# Mutating a minibinder against a MarR family regulator

The target is a MarR family winged helix-turn-helix transcriptional regulator.

Target sequence: MTDGSIPNTQPLDALEELAWRDLARFFVLAPRCLDEDLQRGANMPISTYSALTHLSEAPDHVLRITELANRVYLSGSRMTRLVDALAADDLVVKRRSTSDARGVDVILTAKGLKRLQLAYPVHLHSVRTRVIDPIPRASLPDFAEVLHAIIVALGREREEL

Starting binder sequence: RREEVLKLVKEEGLTFRSEDEKEEHVEVLLAIIEEMKEEFKLAIAEGKTEEEAEAIAMKDYGNQLYFMFQNPAVDQRVLKLLRQ

Structure prediction before any mutation:
């Protein structure tokens, strides 16, 4: 356990450095490859897929536009452009928020949900091909366990704040 | 454009495990720069200052530059390329 008042600055050893550099590259390469596959196979950017997915999972299929931007990691200006484009295609509708007069709600339409459902098989194939299939079957349980441990540690830190 | 990225990679002393890795990094950096240029141009067309347009592009792409290169000099060199 690192002492929070004295930073641990011990350098990564060779194996730790190798693992960290590949993980860091994964954070960039995987989203880009998934986006390329989705655009080619479903004519849909991954940012659109992510936005529609988050809306489909939200209560009543509605999220504040600012919350949606946070969940898909887009700037406010890019999210506004995305939502305007989706609304123009009737995939979502915009509505003034009842809880915040300056807030905008984004609501998934039935057409938007269907569009997401049509894209899902393309995205699933991409995830399998790009990420899952390269993992040897025998290594998959350990991979899942290690990833989960990292995710839990990241979540534990945020809860203590 | 590609030549400018290759020059940046060389001048910033970035090292790679293989030529294949180097080419992959160059291709990713080219893609990032092109996307940042488009975002920069859109921000300028919307009336933003160059400084504001740079900030928007860096908010959207700065993490990718960090994770791929882990060298803050890359960020500053990329910002200079946006103004071309």
């Amino acid at each position: 356990m690192t002492d929070g008042s004295i930073p641990n600055t011990q350098p990564l050893d060779a194996l730790e450095e190798l693992a960290w550099r590949d993980l860091a590259r994964f954070f960039v390469l995987a989203p880009r490859c998934l986006d390329e596959d989705l655009q080619r196979g479903a004519n849909m950017p991954i940012s659109t897929y992510s936005a529609l997915t988050h809306l489909s999972e939200a209560p009543d299929h509605v999220l504040r536009i600012t919350e949606l931007a946070n969940r898909v990691y887009l700037s406010g200006s890019r999210m506004t452009r995305l939502v305007d484009a989706l609304a123009a295609d009737d995939l979502v509708v915009k509505r003034r928020s009842t809880s915040d007069a300056r807030g905008v709600d984004v609501i998934l339409t039935a057409k938007g949900l269907k569009r997401l459902q049509l894209a899902y098989p393309v995205h699933l194939h991409s995830v399998r091909t790009r990420v899952i299939d390269p993992i040897p079957r025998a290594s998959l349980p350990d991979f899942a366990e290690v990833l989960h441990a990292i995710i839990v540690a990241l979540g534990r830190e945020r809860e203590e704040l | 454009r590609r030549e400018e990225v290759l020059k940046l990679v060389k001048e910033e002393g970035l090292t790679f495990r293989s030529e294949d890795e180097k080419e992959e990094h160059v291709e990713v950096l080219l893609a990032i720069i092109e996307e940042m240029k488009e975002e920069f141009k859109l921000a300028i067309a919307e009336g933003k200052t160059e400084e504001e347009a740079e900030a928007i592009a860096m908010k959207d792409y700065g993490n990718q530059l960090y994770f791929m290169f882990q060298n803050p000099a890359v960020d500053q060199r990329v910002l200079k390329l946006l103004r071309q």

All structures and binding effects here are computed predictions, not measurements.

## Trial 1

The binder mutations were I to E at position 32 and I to V at position 56. The isoleucines had only grazed target R32 and S77, respectively. The variant seemed, in prediction, to bind far less strongly than the starting design. It could not be placed reliably on the target. A charge at position 32 may have disturbed hydrophobic packing, but neither mutation was tested alone.

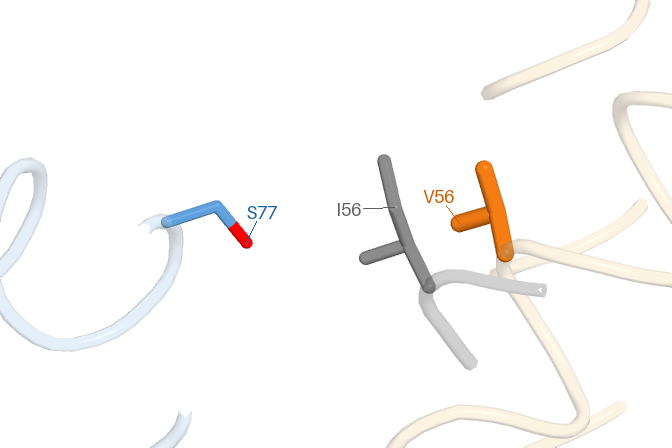
I to V at position 56 beside target S77, with the old side chain gray, the new one orange and the target blue. These views use one predicted model apiece and draw its polar contacts as dashes; only those that persist from model to model count as bonds in the text.

## Trial 2

Binder helix 2 received E to D at position 24 and E to R at position 39. E24 had rested against target L29, and E39 had formed a salt bridge with target R78. The prediction for this pair: a worse binder. No dependable pose emerged. Arginine facing arginine could have been repulsive, though the shorter aspartate may also have mattered.

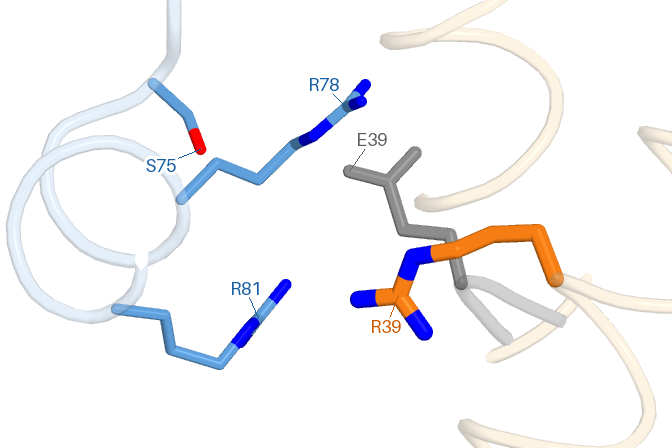
E to R at position 39, with target S75, R78 and R81.

## Trial 3

The mutation was A to N at position 43, a helix 2 site without a consistent target contact. The interface was predicted to bind about as well as before, so the starting design stayed. N43 hydrogen-bonded to target S77 and R81, and binder K59 met target S75, but binder E39 and D60 lost their salt bridges to target R78. The gains and losses plausibly cancelled.

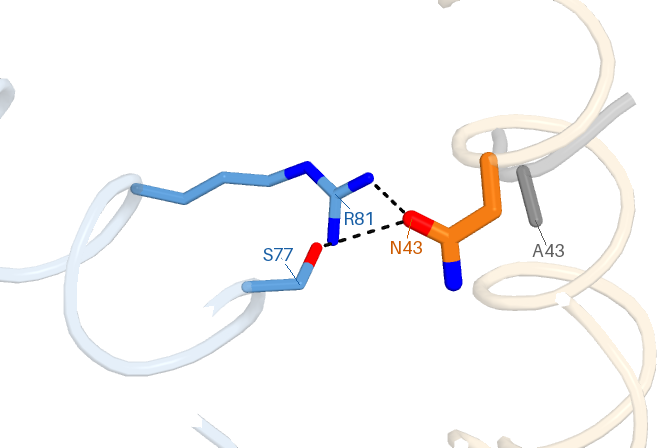
A to N at position 43, with target S77 and R81.

## Trial 4

I to Y at position 32 replaced the helix 2 isoleucine that brushed target R32. The predicted binding outlook was strongly negative, and the binder's placement was uncertain. Both variants at this position fared badly, so isoleucine may have supported the binder's own packing. Its faint target contact hardly explained the effect.

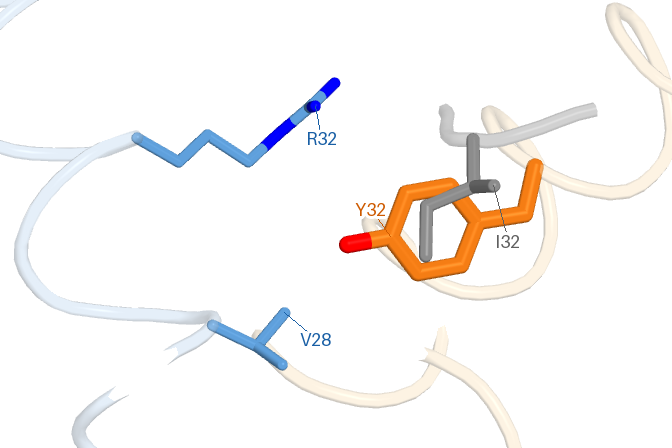
I to Y at position 32, with target V28 and R32.

## Trial 5

This trial combined A to S at position 31, Y to F at position 66 and M to L at position 68. Binder A31 had skimmed target R32, Y66 had no regular partner, and M68 had leaned on target V28. Introduced into the starting design, the mutations produced a loss in predicted binding. Without a trustworthy pose, the cause remained unclear.

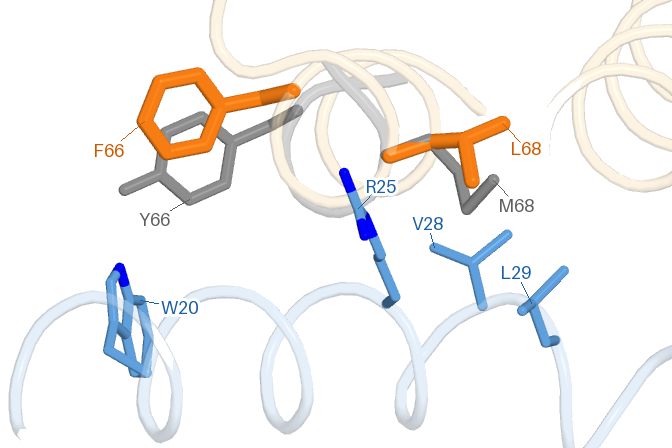
M to L at position 68 and Y to F at position 66, with target W20, R25, V28 and L29.

## Trial 6

The mutations were E to Y at position 35, D to Q at position 60 and M to F at position 68. E35 had paired with target R32, D60 with target S75 and R78, and M68 had touched target V28. Together they made for a far worse predicted binder, with no settled pose. Removing two acids opposite arginines probably hurt, although the rigid phenylalanine could have contributed.

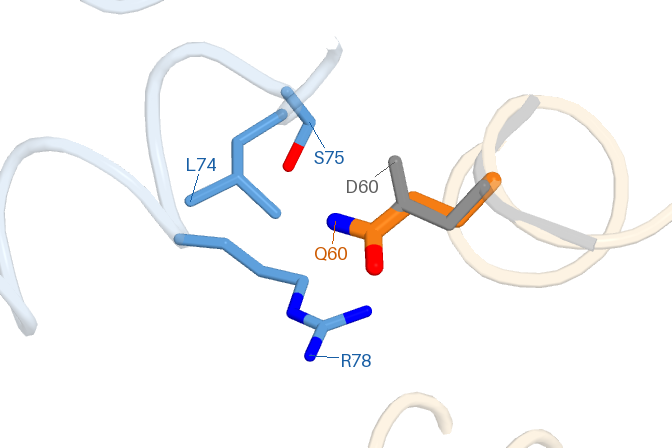
D to Q at position 60, overlaid on the earlier design's pose, with target L74, S75 and R78.

## Trial 7

Here the binder took A to E at position 31, K to Y at position 48 and M to A at position 68. A31 had grazed target R32, loop residue K48 had no lasting contact, and M68 had met target V28. The modelled variant seemed to bind about as strongly as the starting design and was not kept.

E31 formed a salt bridge with target R32 but sat near the like-charged target E36. Y48 lay against target S77, while A68 scarcely reached V28. Binder E46 and I56 also engaged target S77, and binder K59 reached target S75, but both salt bridges to target R78 disappeared. This looked like another even trade.

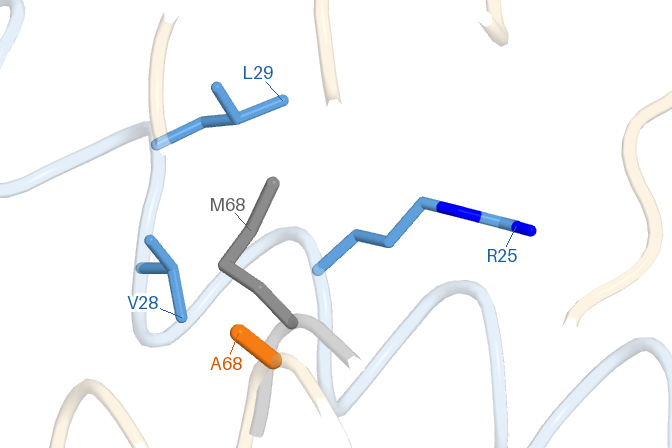
M to A at position 68, with target R25, V28 and L29.

## Trial 8

This variant carried R to K at position 17, E to F at position 35 and F to M at position 67. R17 had touched target L18 and paired with D22, E35 had paired with target R32, and F67 had covered target A24, F27 and V28. The computed verdict: a much worse binder. No reliable complex emerged. Losing a salt bridge and an aromatic ring were both plausible causes.

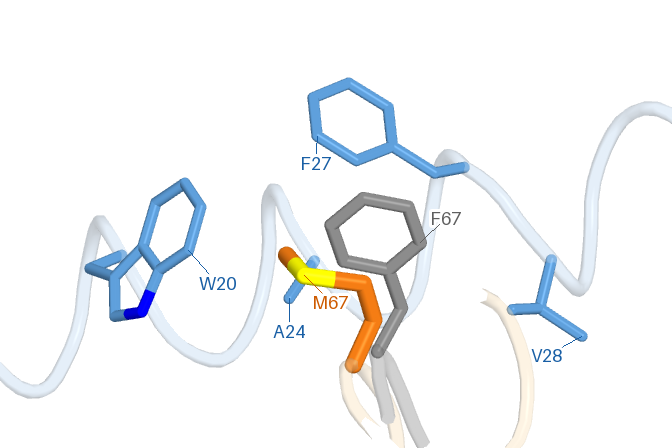
F to M at position 67, overlaid on the earlier design's pose, with target W20, A24, F27 and V28.

## Trial 9

A to I at position 31 came with D to G at position 60. A31 had lightly touched target R32, while D60 had a hydrogen bond to target S75 and a salt bridge to R78. The interface was predicted to bind far worse, and its geometry was unresolved. Glycine lacks a side chain and tends to destabilize helices, making it a likely, though unproven, culprit.

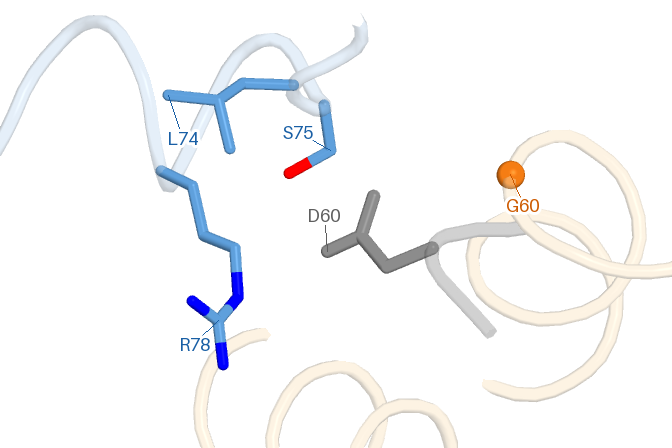
D to G at position 60, with target L74, S75 and R78.

## Trial 10

Binder helix 3 received Q to M at position 64 and F to I at position 67. Q64 had lain against target V28 and hydrogen-bonded to R32, and F67 had covered the neighboring hydrophobic patch. The computed binding outlook was strongly negative, with no credible pose. The loss of the amide, the flat ring or both may have been responsible.

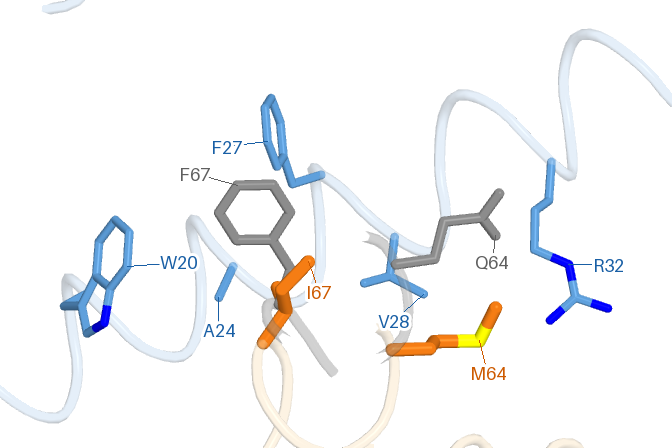
F to I at position 67 and Q to M at position 64, with target W20, A24, F27, V28 and R32.

## Trial 11

On its own, Q to I at position 64 replaced the glutamine contacting target V28 and R32. In the starting design, it produced a large loss in predicted binding. No new contacts could be assigned. Isoleucine's side chain cannot accept a hydrogen bond from arginine, which suggested that hydrophobic contact alone was insufficient here.

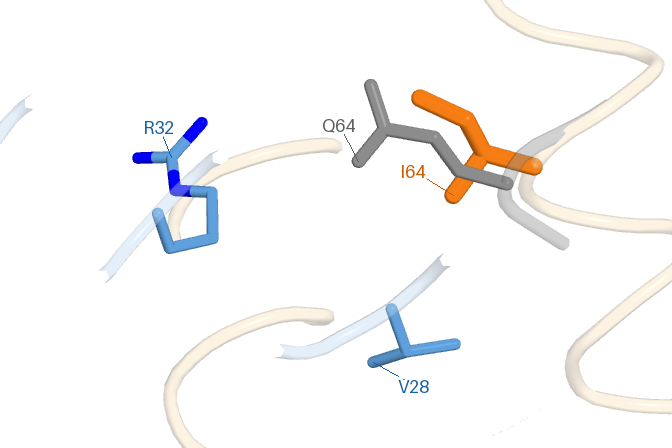
Q to I at position 64, with target V28 and R32.

## Trial 12

D to G at position 60 was paired with Q to N at position 64. D60 had engaged target S75 and R78, and Q64 target V28 and R32. The pair made for a much worse predicted binder that lacked a convincing pose. Asparagine kept the amide but may have been too short, although the glycine alone might have accounted for the loss.

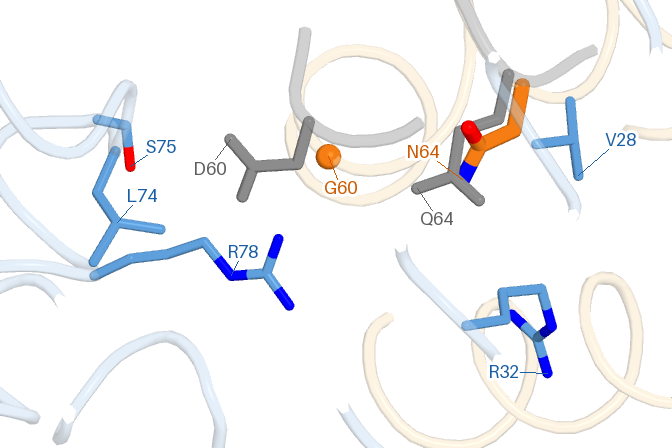
D to G at position 60 and Q to N at position 64, with target V28, R32, L74, S75 and R78.

## Trial 13

The mutation was H to S at position 25, where the helix 2 histidine had rested on target R25. The modelled variant seemed to bind far more strongly and became the best design so far.

S25 hydrogen-bonded to target R25. Target R21 gained a backbone hydrogen bond with binder T15 and contact with binder R17, despite the arginines' like charges, while binder Y61 lost its hydrogen bond to target R78. The small hydroxyl side chain probably suited the arginine and let the nearby binder loop settle closer.

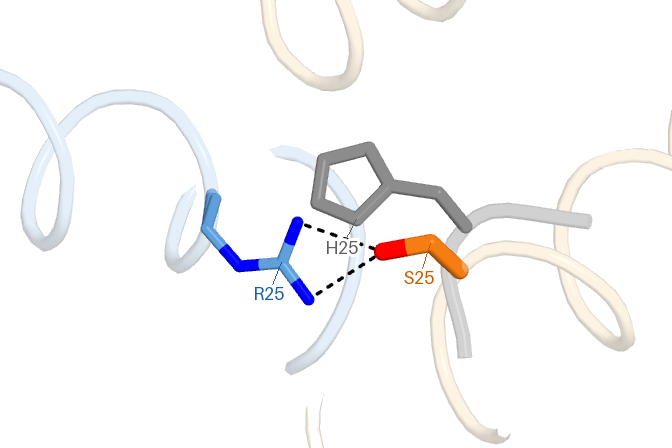
H to S at position 25, with target R25.

## Trial 14

The S25 design received K to Y at position 48, where the loop lysine had no persistent target contact. The prediction: essentially no change in binding, so the mutation was dropped. Tyrosine found no steady partner either, which likely explained the result.

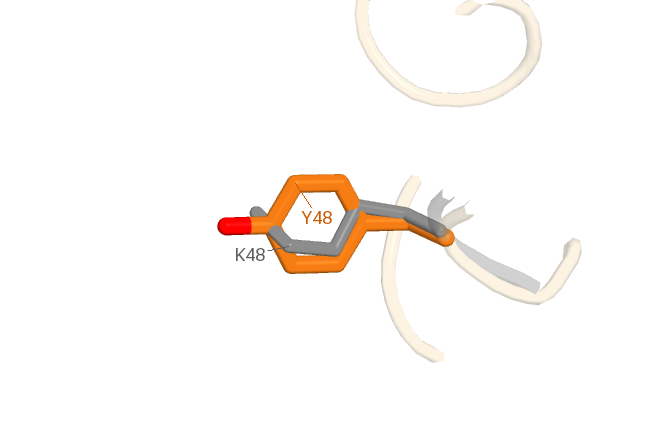
K to Y at position 48, with the old binder overlaid on the new pose and no target residue near enough to draw.

## Trial 15

A to N at position 43 was combined with K to F at position 59. Neither old residue had consistently touched the target in the S25 design. The interface was predicted to bind better, and both mutations were carried forward.

N43 hydrogen-bonded to target R81, and F59 in helix 3 lay against target L74 and S75. Binder D60 gained a hydrogen bond to the target S75 backbone but lost its salt bridge to R78. Binder Y61 regained its bond to target R78, and binder E21 no longer sat near the like-charged target D22. Since N43 had been neutral in trial 3, the new hydrophobic contact was an appealing explanation, but F59 was never tested alone.

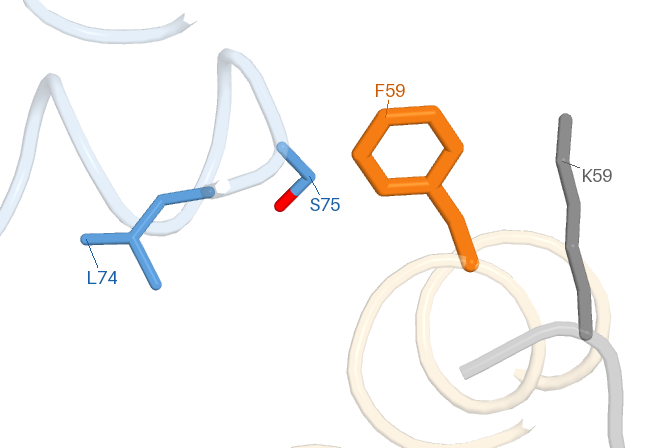
K to F at position 59, with target L74 and S75.

## Trial 16

R to M at position 1 and Q to K at position 76 changed two binder residues without stable target contacts. The predicted binding outlook was neutral against the best design so far, and the pair was set aside. Neither new residue engaged the target. Binder E21 lost a salt bridge to target R21, apparently at little cost.

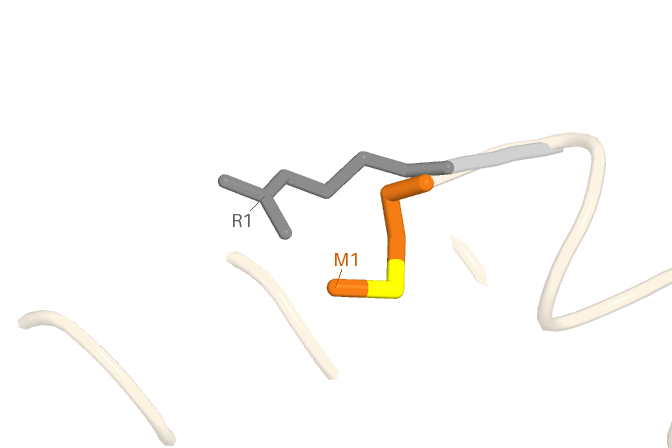
R to M at position 1, with no target residue near enough to draw.

## Trial 17

The mutations were R to M at position 1, K to Y at position 48 and A to E at position 55. Binder K48 now grazed target S77, while R1 and A55 had no regular partners. Introduced into the best design so far, the three produced a gain in predicted binding and were kept.

Y48 settled against target S77, whereas M1 and E55 made no steady contact. Unlike in trial 14, the loop may have been close enough for tyrosine to help, though indirect effects of the other mutations remained possible.

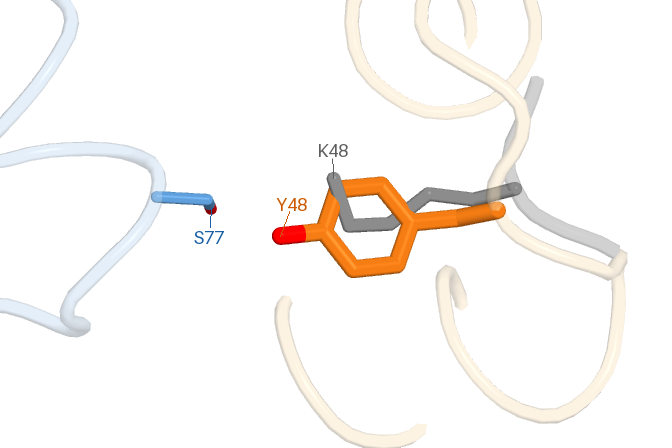
K to Y at position 48, with target S77.

## Trial 18

This trial combined L to F at position 42, D to P at position 60 and F to Y at position 67. L42 had contacted target R81, D60 target S75 and R78, and F67 target W20, A24 and F27. The set made for a far worse predicted binder than the best design so far, with no dependable pose. Proline probably distorted helix 3 besides removing aspartate's hydrogen bonds, but either aromatic substitution could also have hurt.

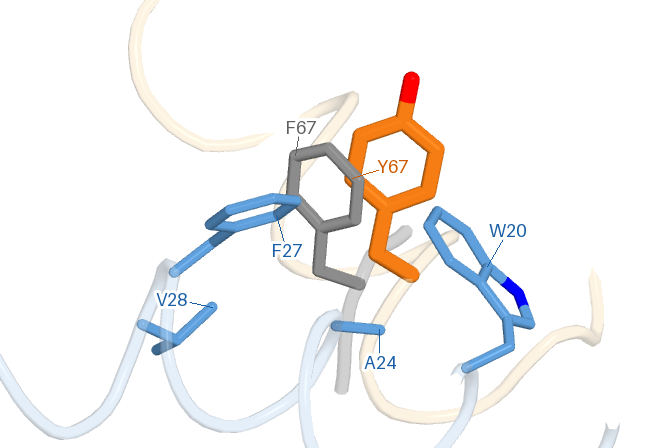
F to Y at position 67, overlaid on the earlier design's pose, with target W20, A24, F27 and V28.

## What this target wants from a binder

The overall best design came from trial 17 and was predicted to bind far better than the start, with a confidently modelled interface. Its new residues were M1, S25, N43, Y48, E55 and F59.

Final binder sequence: MREEVLKLVKEEGLTFRSEDEKEESVEVLLAIIEEMKEEFKLNIAEGYTEEEAEEIAMFDYGNQLYFMFQNPAVDQRVLKLLRQ

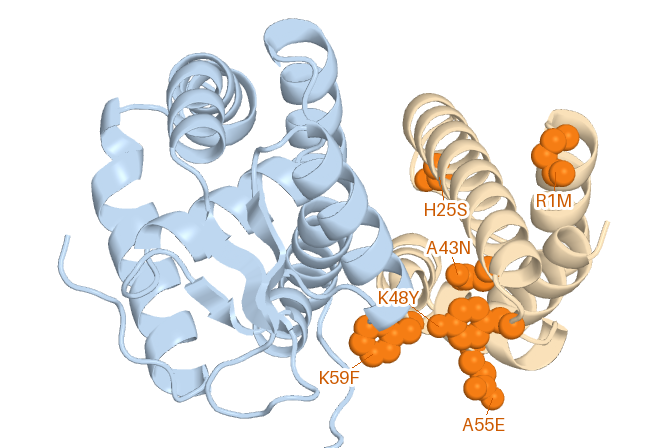
The final complex, with the target pale blue, the binder pale orange and side chains that differ from the start as orange spheres.

The predictions favor acids and hydrogen-bonding groups opposite the target's arginines. Binder E21 and E24 paired with target R25, E21 also with target R21, E35 with target R32, and E46 with target R81. A small serine at binder position 25 gave the only gain traceable to one mutation.

On binder helix 3, they favor phenylalanine at 67 against target W20, A24 and F27, glutamine at 64 spanning target V28 and R32, and aspartate at 60 bonding to target S75. Around the target's L74 to R81 stretch, they favor aromatics at binder positions 48 and 59 and asparagine at 43, although these appeared in improved designs only in combinations.

The predictions argue most directly against tyrosine at binder position 32 and isoleucine at 64. Evidence from combined mutations also discourages glycine or proline at 60, replacing E35 or F67, and placing a positive charge opposite target R78.